# Side-chain swaps in an antibody Fv against RimM

The target is the PRC barrel domain of ribosome maturation factor RimM from *Thiobacillus denitrificans*.

Target sequence: ENEFYWSDLIGLTVMNREGVELGKVDSLMESGAHDLLVVKGRREHLIPFVAAFVGKVDLAGGTVEVDWGEDY

Starting Fv, numbered sequentially along each chain: VH: QVQLPESGPRLVKPSETLSLTCSVSGESINNQYFMWTWIRQHPGKGLEWIGNILPSGYTDYSPSLKTRLTISIDTSKNQFYLRLNSATAADTAVYYCARSPPYPAYPSGNQDLAVVWGQGTTVTVSS VL: DIVMTQSPLSLPVTPGEPASISCRSSQSLRRRSGRTYLDWYLQKPGQSPQLLIYLASNRASGVPDRFSGSGSGTYFTLKISRVEAEDVGVYYCMQDVQLPYTFGQGTKVEIK

Predicted structure:
């Protein structure tokens, strides 16, 4: 979404809208027309870095909210 | 051996809905390392990307088709679908489904990330 | 939309000889990473397209080393160092850097 903030996203805790912690942002990957948020926790999640899935980024609180199922 | 046979009516009347199914065999469609894609090839023309879907249900659509187009996925049936409303003669084509990774080189280690196409199915839109 | 223009549209070849196909895009296919999102496909007679080259220069798995891709920015070349009879078909370049993803119009390679 905003490429000049990629380094600020690394290490943020990823929370889904149901309050489940999915893991932490490990990296971002370039994927054709979209970037992917690589989240590592109990399992890996490759989340399209688009407004449909990625909501509030709270850099001060160290979290990013996503619309993503824990079983995806 | 991953296979992606396309199925659906081969003849569609103008203004009706073109509906196709891609049945995935040899692997689970519910794999986040793959993107599931529809492409078509019109007679006398080249290839046209229609859209793709991730197992999560996230879709990208060709802007020229977007208002008529729905791509959906049913992981329990290991299938994904194409619906194109209000068909016209311009929609006559060979329709392909395909599997590709969202990032061609990633991950390079443990997964069979080869791009795989179905055999194609011809759909004719005619009165 | 990014327009992909191939040349030539028809390429008669003699087995054993080299062949070259060019592809030009109306916009750069390079993203911030330096990667260039240009693919080449071959559609053999009666078959589905198959990927030959991705990211401009990488051969897909199982593709013979007589195929090579090169170029960056807006101009790209697919080369076949020694054409074989099995290489006949229609070759397409494709960009997947920007929606909608688009293909060139195709180059038909056939034995003369």
């Amino acid at each position: 979404e905003n490429e000049f903030y990629w380094s600020d996203l690394i290490g943020l805790t990823v929370m889904n809208r149901e309050g489940v912690e999915l893991g932490k942002v490990d990296s971002l990957m370039e994927s054709g027309a979209h970037d992917l948020l690589v989240v590592k926790g109990r399992r890996e999640h490759l989340i399209p870095f688009v407004a449909a899935f990625v909501g509030k980024v709270d850099l001060a609180g160290g979290t990013v909210e996503v619309d993503w199922g824990e079983d995806y | 051996q991953v296979q992606l046979p396309e199925s659906g009516p081969r003849l569609v009347k103008p203004s009706e809905t073109l509906s196709l199914t891609c049945s995935v065999s040899g692997e689970s469609i519910n794999n986040q390392y793959f993107m599931w894609t529809w492409i078509r090839q019109h007679p006398g023309k080249g290839l046209e990307w229609i859209g793709n879907i991730l197992p999560s249900g996230y879709t990208d659509y060709s802007p020229s088709l977007k208002t008529r187009l729905t791509i959906s996925i049913d992981t329990s049936k290991n299938q994904f679908y194409l619906r194109l409303n209000s068909a016209t003669a311009a929609d006559t084509a060979v329709y392909y489904c395909a599997r590709s990774p969202p990032y061609p080189a990633y991950p390079s280690g443990n997964q069979d990330l080869a791009v795989v196409w179905g055999q194609g199915t011809t759909v004719t839109v005619s009165s | 939309d990014i327009v992909m223009t191939q040349s030539p549209l028809s390429l008669p070849v003699t087995p054993g000889e080299p062949a070259s196909i060019s592809c030009r895009s109306s916009q750069s296919l390079r993203r911030r990473s330096g990667r260039t999102y240009l693919d080449w496909y071959l559609q053999k007679p009666g078959q589905s397209p198959q990927l030959l080259i991705y990211l401009a220069s990488n051969r897909a798995s199982g593709v013979p080393d007589r195929f090579s891709g090169s170029g960056s920015g807006t101009y790209f070349t697919l080369k076949i160092s020694r054409v074989e009879a099995e290489d006949v078909g229609v070759y397409y370049c494709m960009q997947d850097v920007q929606l909608p993803y688009t293909f060139g119009q195709g180059t038909k390679v056939e034995i003369k």

All structures and effects on binding here are computational predictions, not measurements.

## Light-chain R32V and S33N

In CDR-L1, R32 forms a salt bridge with target E3, and S33 hydrogen-bonds to target E30. With both swaps, does the binder hold on more firmly?

Prediction: No, far less firmly. The mutant has no reliable modelled placement. Losing polar contacts to these acidic residues may be responsible, but the swaps cannot be judged separately.

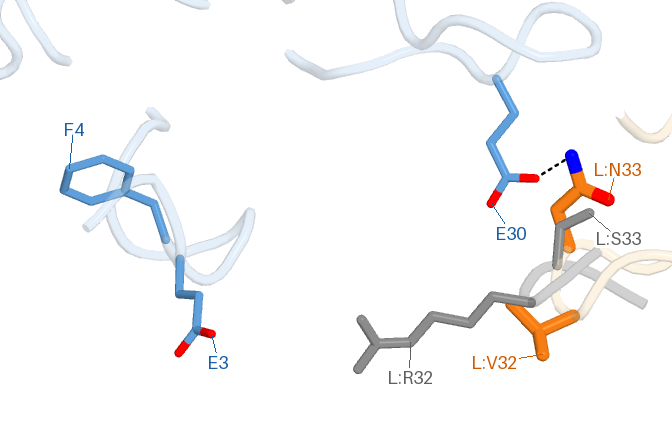
Light-chain R32V and S33N near target E3, F4 and E30, with old side chains gray, new ones orange and target residues blue. These views use one predicted model apiece and draw its polar contacts as dashes; a bond that most other predictions lack is treated as absent in the text.

## Light-chain R31P

R31 pairs with target E30 and D35 and hydrogen-bonds to the target's G32 backbone. Is this mutant a stronger or weaker binder than the baseline?

Prediction: Much weaker. Its position on the target is uncertain. Proline removes the charge and constrains the backbone, and either could matter.

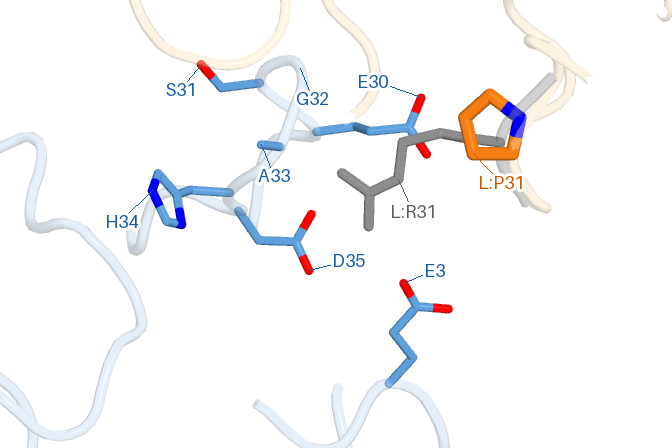
Light-chain R31P, laid onto the earlier design's pose, near target E30, G32 and D35.

## Heavy-chain P102L

In CDR-H3, P102 makes a backbone hydrogen bond to target S31. Does binding drop with leucine?

Prediction: No, it climbs. Leucine keeps that bond and reaches target L36 and L46, probably burying more hydrophobic surface. P102L enters the baseline.

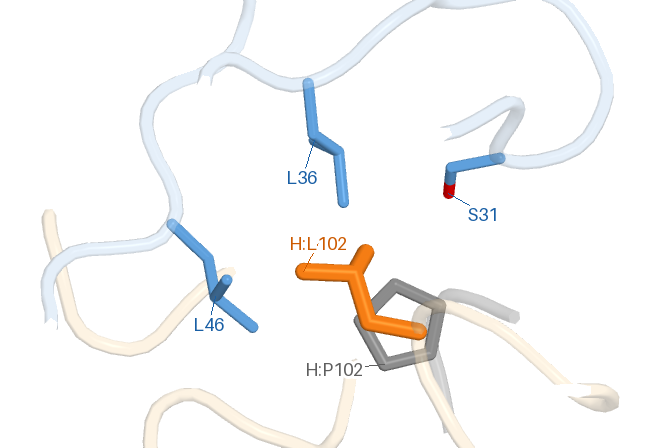
Heavy-chain P102L with target S31, L36 and L46.

## Heavy-chain S56T

In CDR-H2, S56 lies against target W68 and Y72. Does threonine give a firmer hold?

Prediction: Yes, firmer. T56 keeps both neighbors and adds target F53, suggesting that its extra methyl group suits this aromatic patch. The swap is carried forward.

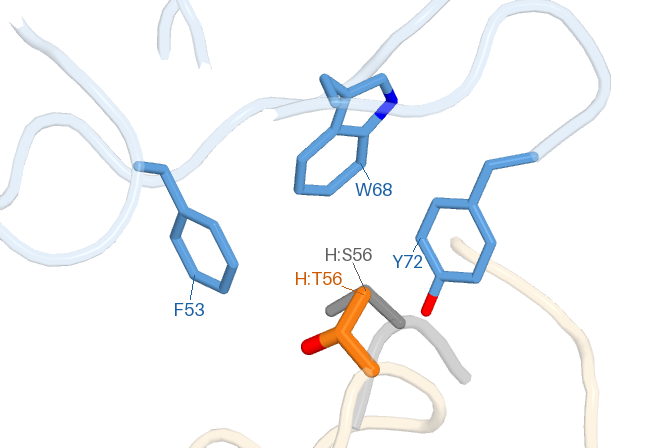
Heavy-chain S56T with target F53, W68 and Y72.

## Heavy-chain P55V

Next door, P55 has no lasting contact with the target. Does valine make a stronger binder or a weaker one?

Prediction: A weaker one. Valine makes no lasting contact either, so the contacts leave the loss unexplained. The baseline keeps proline.

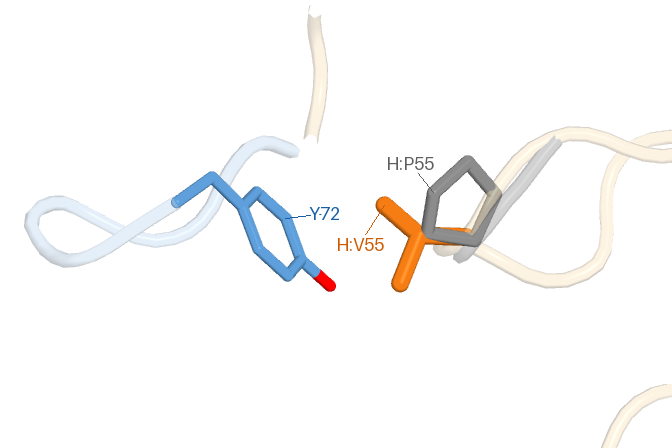
Heavy-chain P55V near target Y72.

## Heavy-chain Y58R

The CDR-H2 residue Y58 rests on target V50, A52 and F53. Does binding drop with arginine?

Prediction: Yes, sharply. Arginine retains only F53, and heavy-chain D60 loses its hydrogen bond to target H34. A flexible, charged side chain seems a poor replacement for a ring on this nonpolar surface.

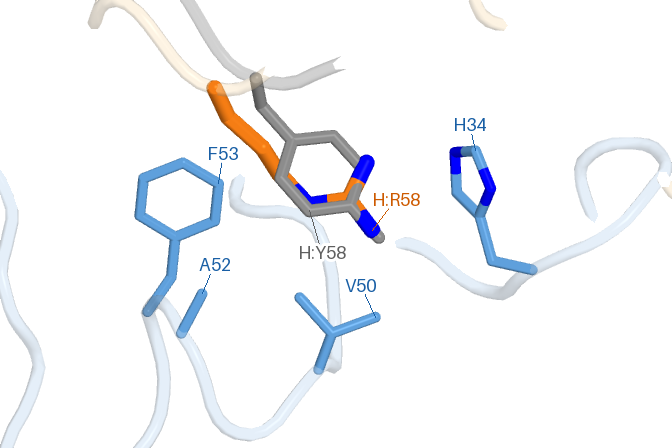
Heavy-chain Y58R with target H34, V50, A52 and F53.

## Light-chain R32S

In the current baseline, R32 lies against target W6, and its backbone hydrogen-bonds to target E30. Does serine tighten the grip?

Prediction: No, it loosens it. Serine keeps the backbone bond and gains a hydrogen bond to target E3, but gives up W6. Arginine's reach and its charge near acidic residues probably both help.

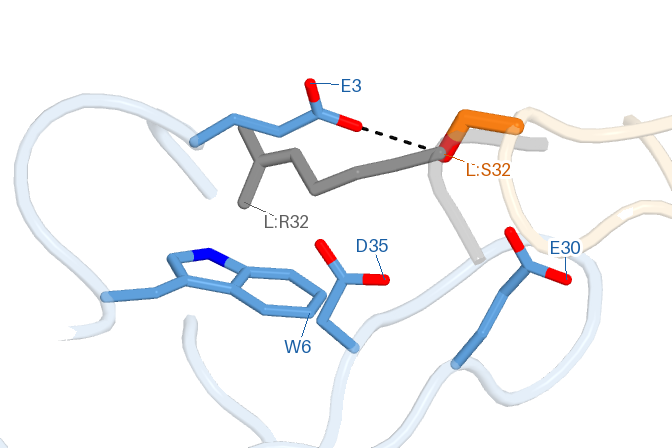
Light-chain R32S with target E3, W6, E30 and D35.

## Light-chain V97F and Y101S

In CDR-L3, V97 grazes target G32 and A33, while Y101 sits against G32 and hydrogen-bonds to the A33 backbone. Is the double mutant stronger or weaker?

Prediction: Much weaker. F97 only brushes G32, and S101 makes no consistent contact. Losing the tyrosine's hold on this target loop is a plausible cause, though neither swap is tested alone.

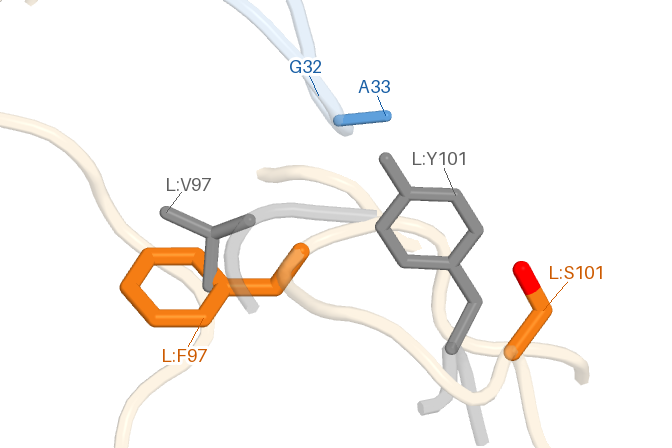
Light-chain V97F and Y101S near target G32 and A33.

## Heavy-chain P55F

P55 still makes no stable contact with the target. Does binding fall with phenylalanine?

Prediction: No, it rises. The ring meets target W68 and Y72, apparently spanning a gap that proline and valine cannot. P55F joins the baseline.

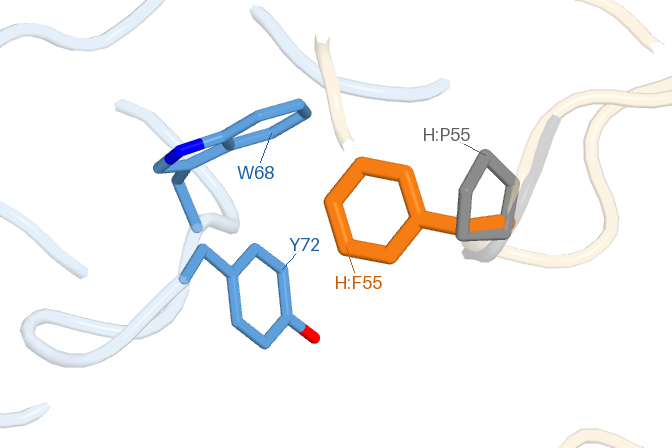
Heavy-chain P55F with target W68 and Y72.

## Heavy-chain L102Y

L102 touches target L36 and hydrogen-bonds through its backbone to target S31. Does tyrosine hold the target more firmly?

Prediction: No, less firmly. Tyrosine keeps both contacts and adds target P48, so no lost contact at this position accounts for the result. Its bulkier, more polar ring may fit less comfortably. Leucine stays.

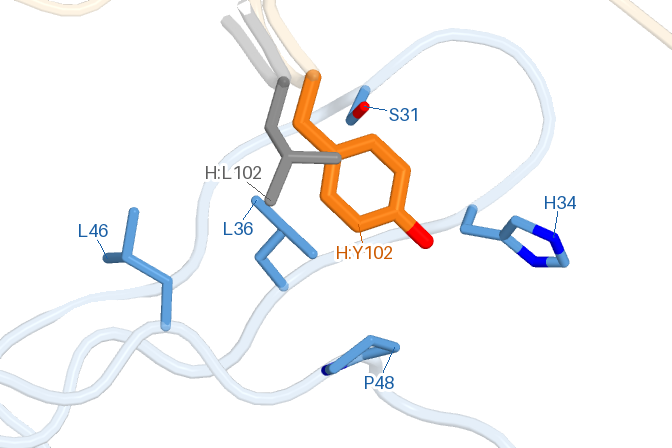
Heavy-chain L102Y with target S31, L36, L46 and P48.

## Heavy-chain Y106F and light-chain R31K

Y106, in CDR-H3, touches target M29, E44 and L46 and hydrogen-bonds to E44. R31 touches target E30, hydrogen-bonds to the G32 backbone and pairs with D35. Is this mutant stronger or weaker?

Prediction: Weaker. F106 merely skims L46. K31 keeps E30 and bonds to the target backbone at S31 and G32, but loses the D35 salt bridge. This mutant alone cannot show which swap matters.

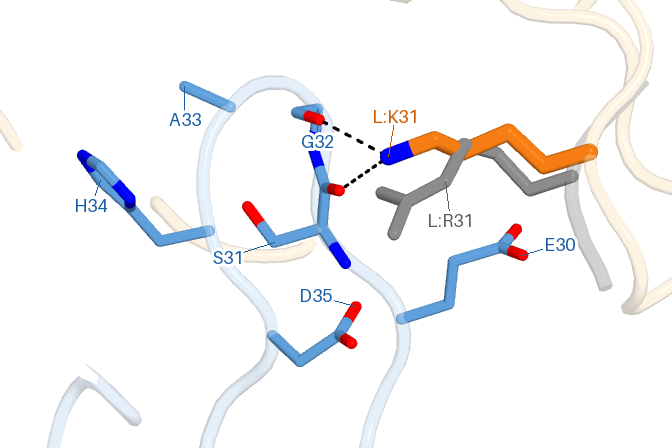
Light-chain R31K with target E30, S31, G32 and D35.

## Heavy-chain Y106F

Here only Y106 changes, losing the hydroxyl that bonds to target E44. Does binding drop?

Prediction: No, it holds about steady. F106 retains only target L46, so the E44 bond appears dispensable. That points to light-chain R31K, alone or in combination, as the previous mutant's problem. The baseline keeps tyrosine.

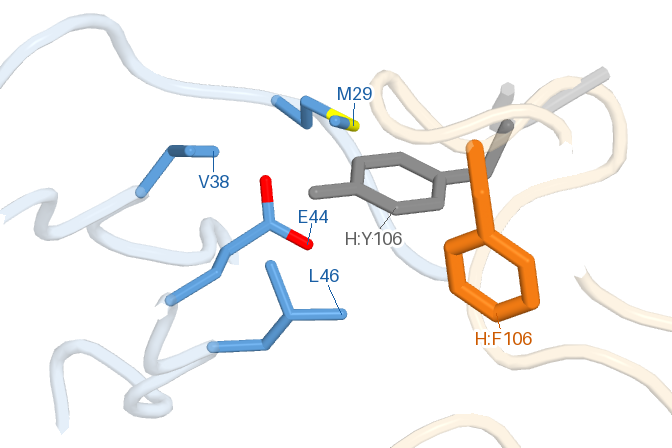
Heavy-chain Y106F with target M29, E44 and L46.

## Light-chain R31L and Y101F

R31 engages target E30, G32 and D35, and Y101 touches G32 and bonds to the A33 backbone. Do two nonpolar replacements give a firmer hold?

Prediction: No, a looser one. L31 touches target E30 and S31, and F101 touches G32 and A33, but the salt bridge and hydrogen bonds disappear. Packing seems not to replace them, although the cost cannot be assigned to either swap.

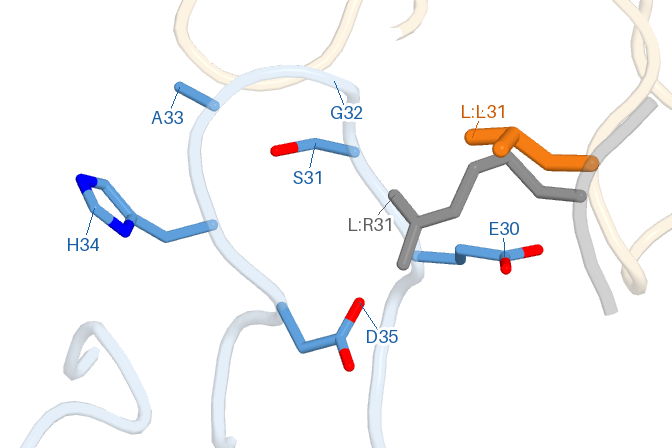
Light-chain R31L with target E30, S31, G32 and D35.

## Heavy-chain Y58R, revisited

With heavy-chain F55 now nearby, Y58 still covers target V50, A52 and F53. Does arginine make this baseline stronger or weaker?

Prediction: Weaker, though by less than before. Again only F53 remains in contact, supporting the idea that this surface prefers a ring. Tyrosine stays.

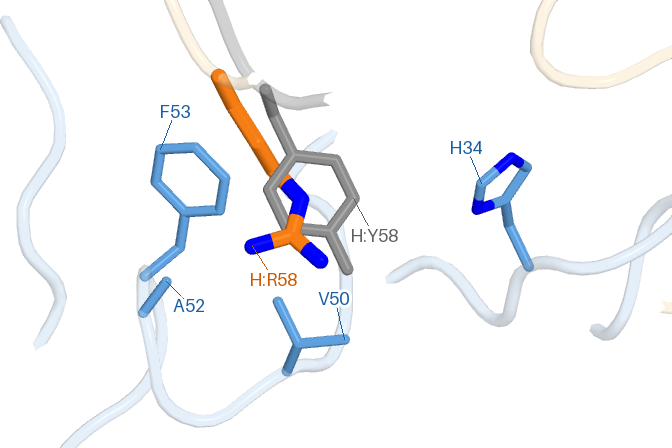
Heavy-chain Y58R with target V50, A52 and F53.

## Heavy-chain Y103S and light-chain Y37L

Y103, in CDR-H3, touches target M29. Y37, in CDR-L1, lies against target E30 and hydrogen-bonds to it. Does binding drop when both tyrosines go?

Prediction: No, it climbs. S103 keeps M29 and bonds to the target's E30 backbone. L37 loses the hydrogen bond but touches E30 and G32, and light-chain R35 gains a salt bridge with E30. Smaller side chains may let the loops settle differently around E30, but neither swap earns separate credit. Both are kept.

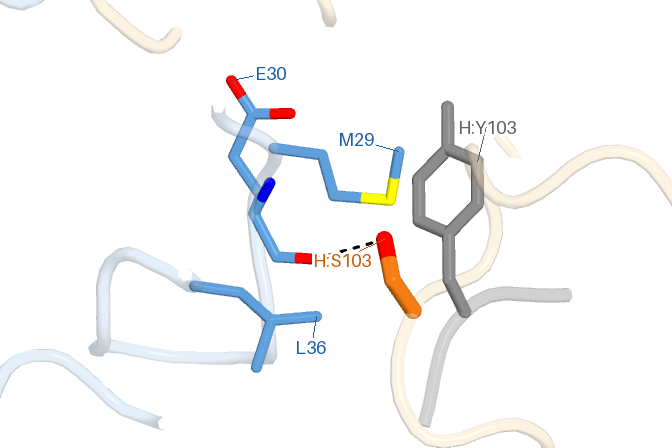
Heavy-chain Y103S with target M29, E30 and L36.

## The final design

The best design carries heavy-chain P55F, S56T, P102L and Y103S with light-chain Y37L. It is predicted to bind far better than the starting Fv, with a confidently modelled interface.

Final sequence: VH: QVQLPESGPRLVKPSETLSLTCSVSGESINNQYFMWTWIRQHPGKGLEWIGNILFTGYTDYSPSLKTRLTISIDTSKNQFYLRLNSATAADTAVYYCARSPLSPAYPSGNQDLAVVWGQGTTVTVSS VL: DIVMTQSPLSLPVTPGEPASISCRSSQSLRRRSGRTLLDWYLQKPGQSPQLLIYLASNRASGVPDRFSGSGSGTYFTLKISRVEAEDVGVYYCMQDVQLPYTFGQGTKVEIK

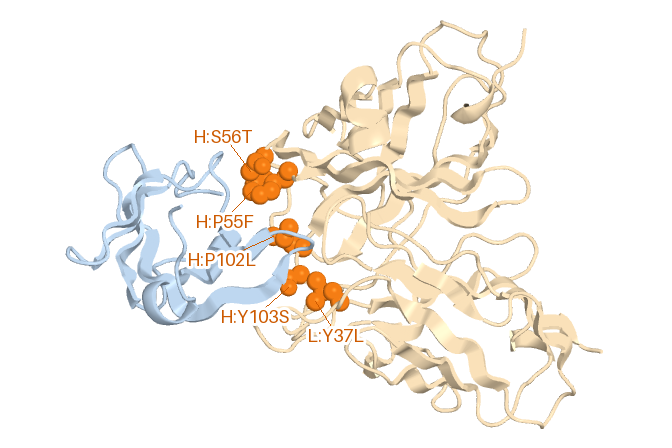
The final complex, with the target pale blue, the binder pale orange and side chains that differ from the start as orange spheres.

## What this target wants

The predictions favor close packing on the target's hydrophobic surfaces. Heavy-chain F55 and T56 suit the aromatic patch around W68 and Y72, Y58 covers V50, A52 and F53, and L102 fits against L36 and L46. Heavy-chain position 106 accepts either tyrosine or phenylalanine. Heavy-chain Q32, Y33 and D60 supply hydrogen bonds to target E44, L46 and H34, but are never varied.

Around target E30 to D35, the predictions favor positive charge and hydrogen bonds to the backbone. That means keeping light-chain R31, R32 and probably Y101, with the smaller heavy-chain S103 and light-chain L37 taken as a pair.

They disfavor valine at heavy-chain 55, arginine at 58 and tyrosine at 102, as well as every tested mutant that replaces light-chain R31 or R32.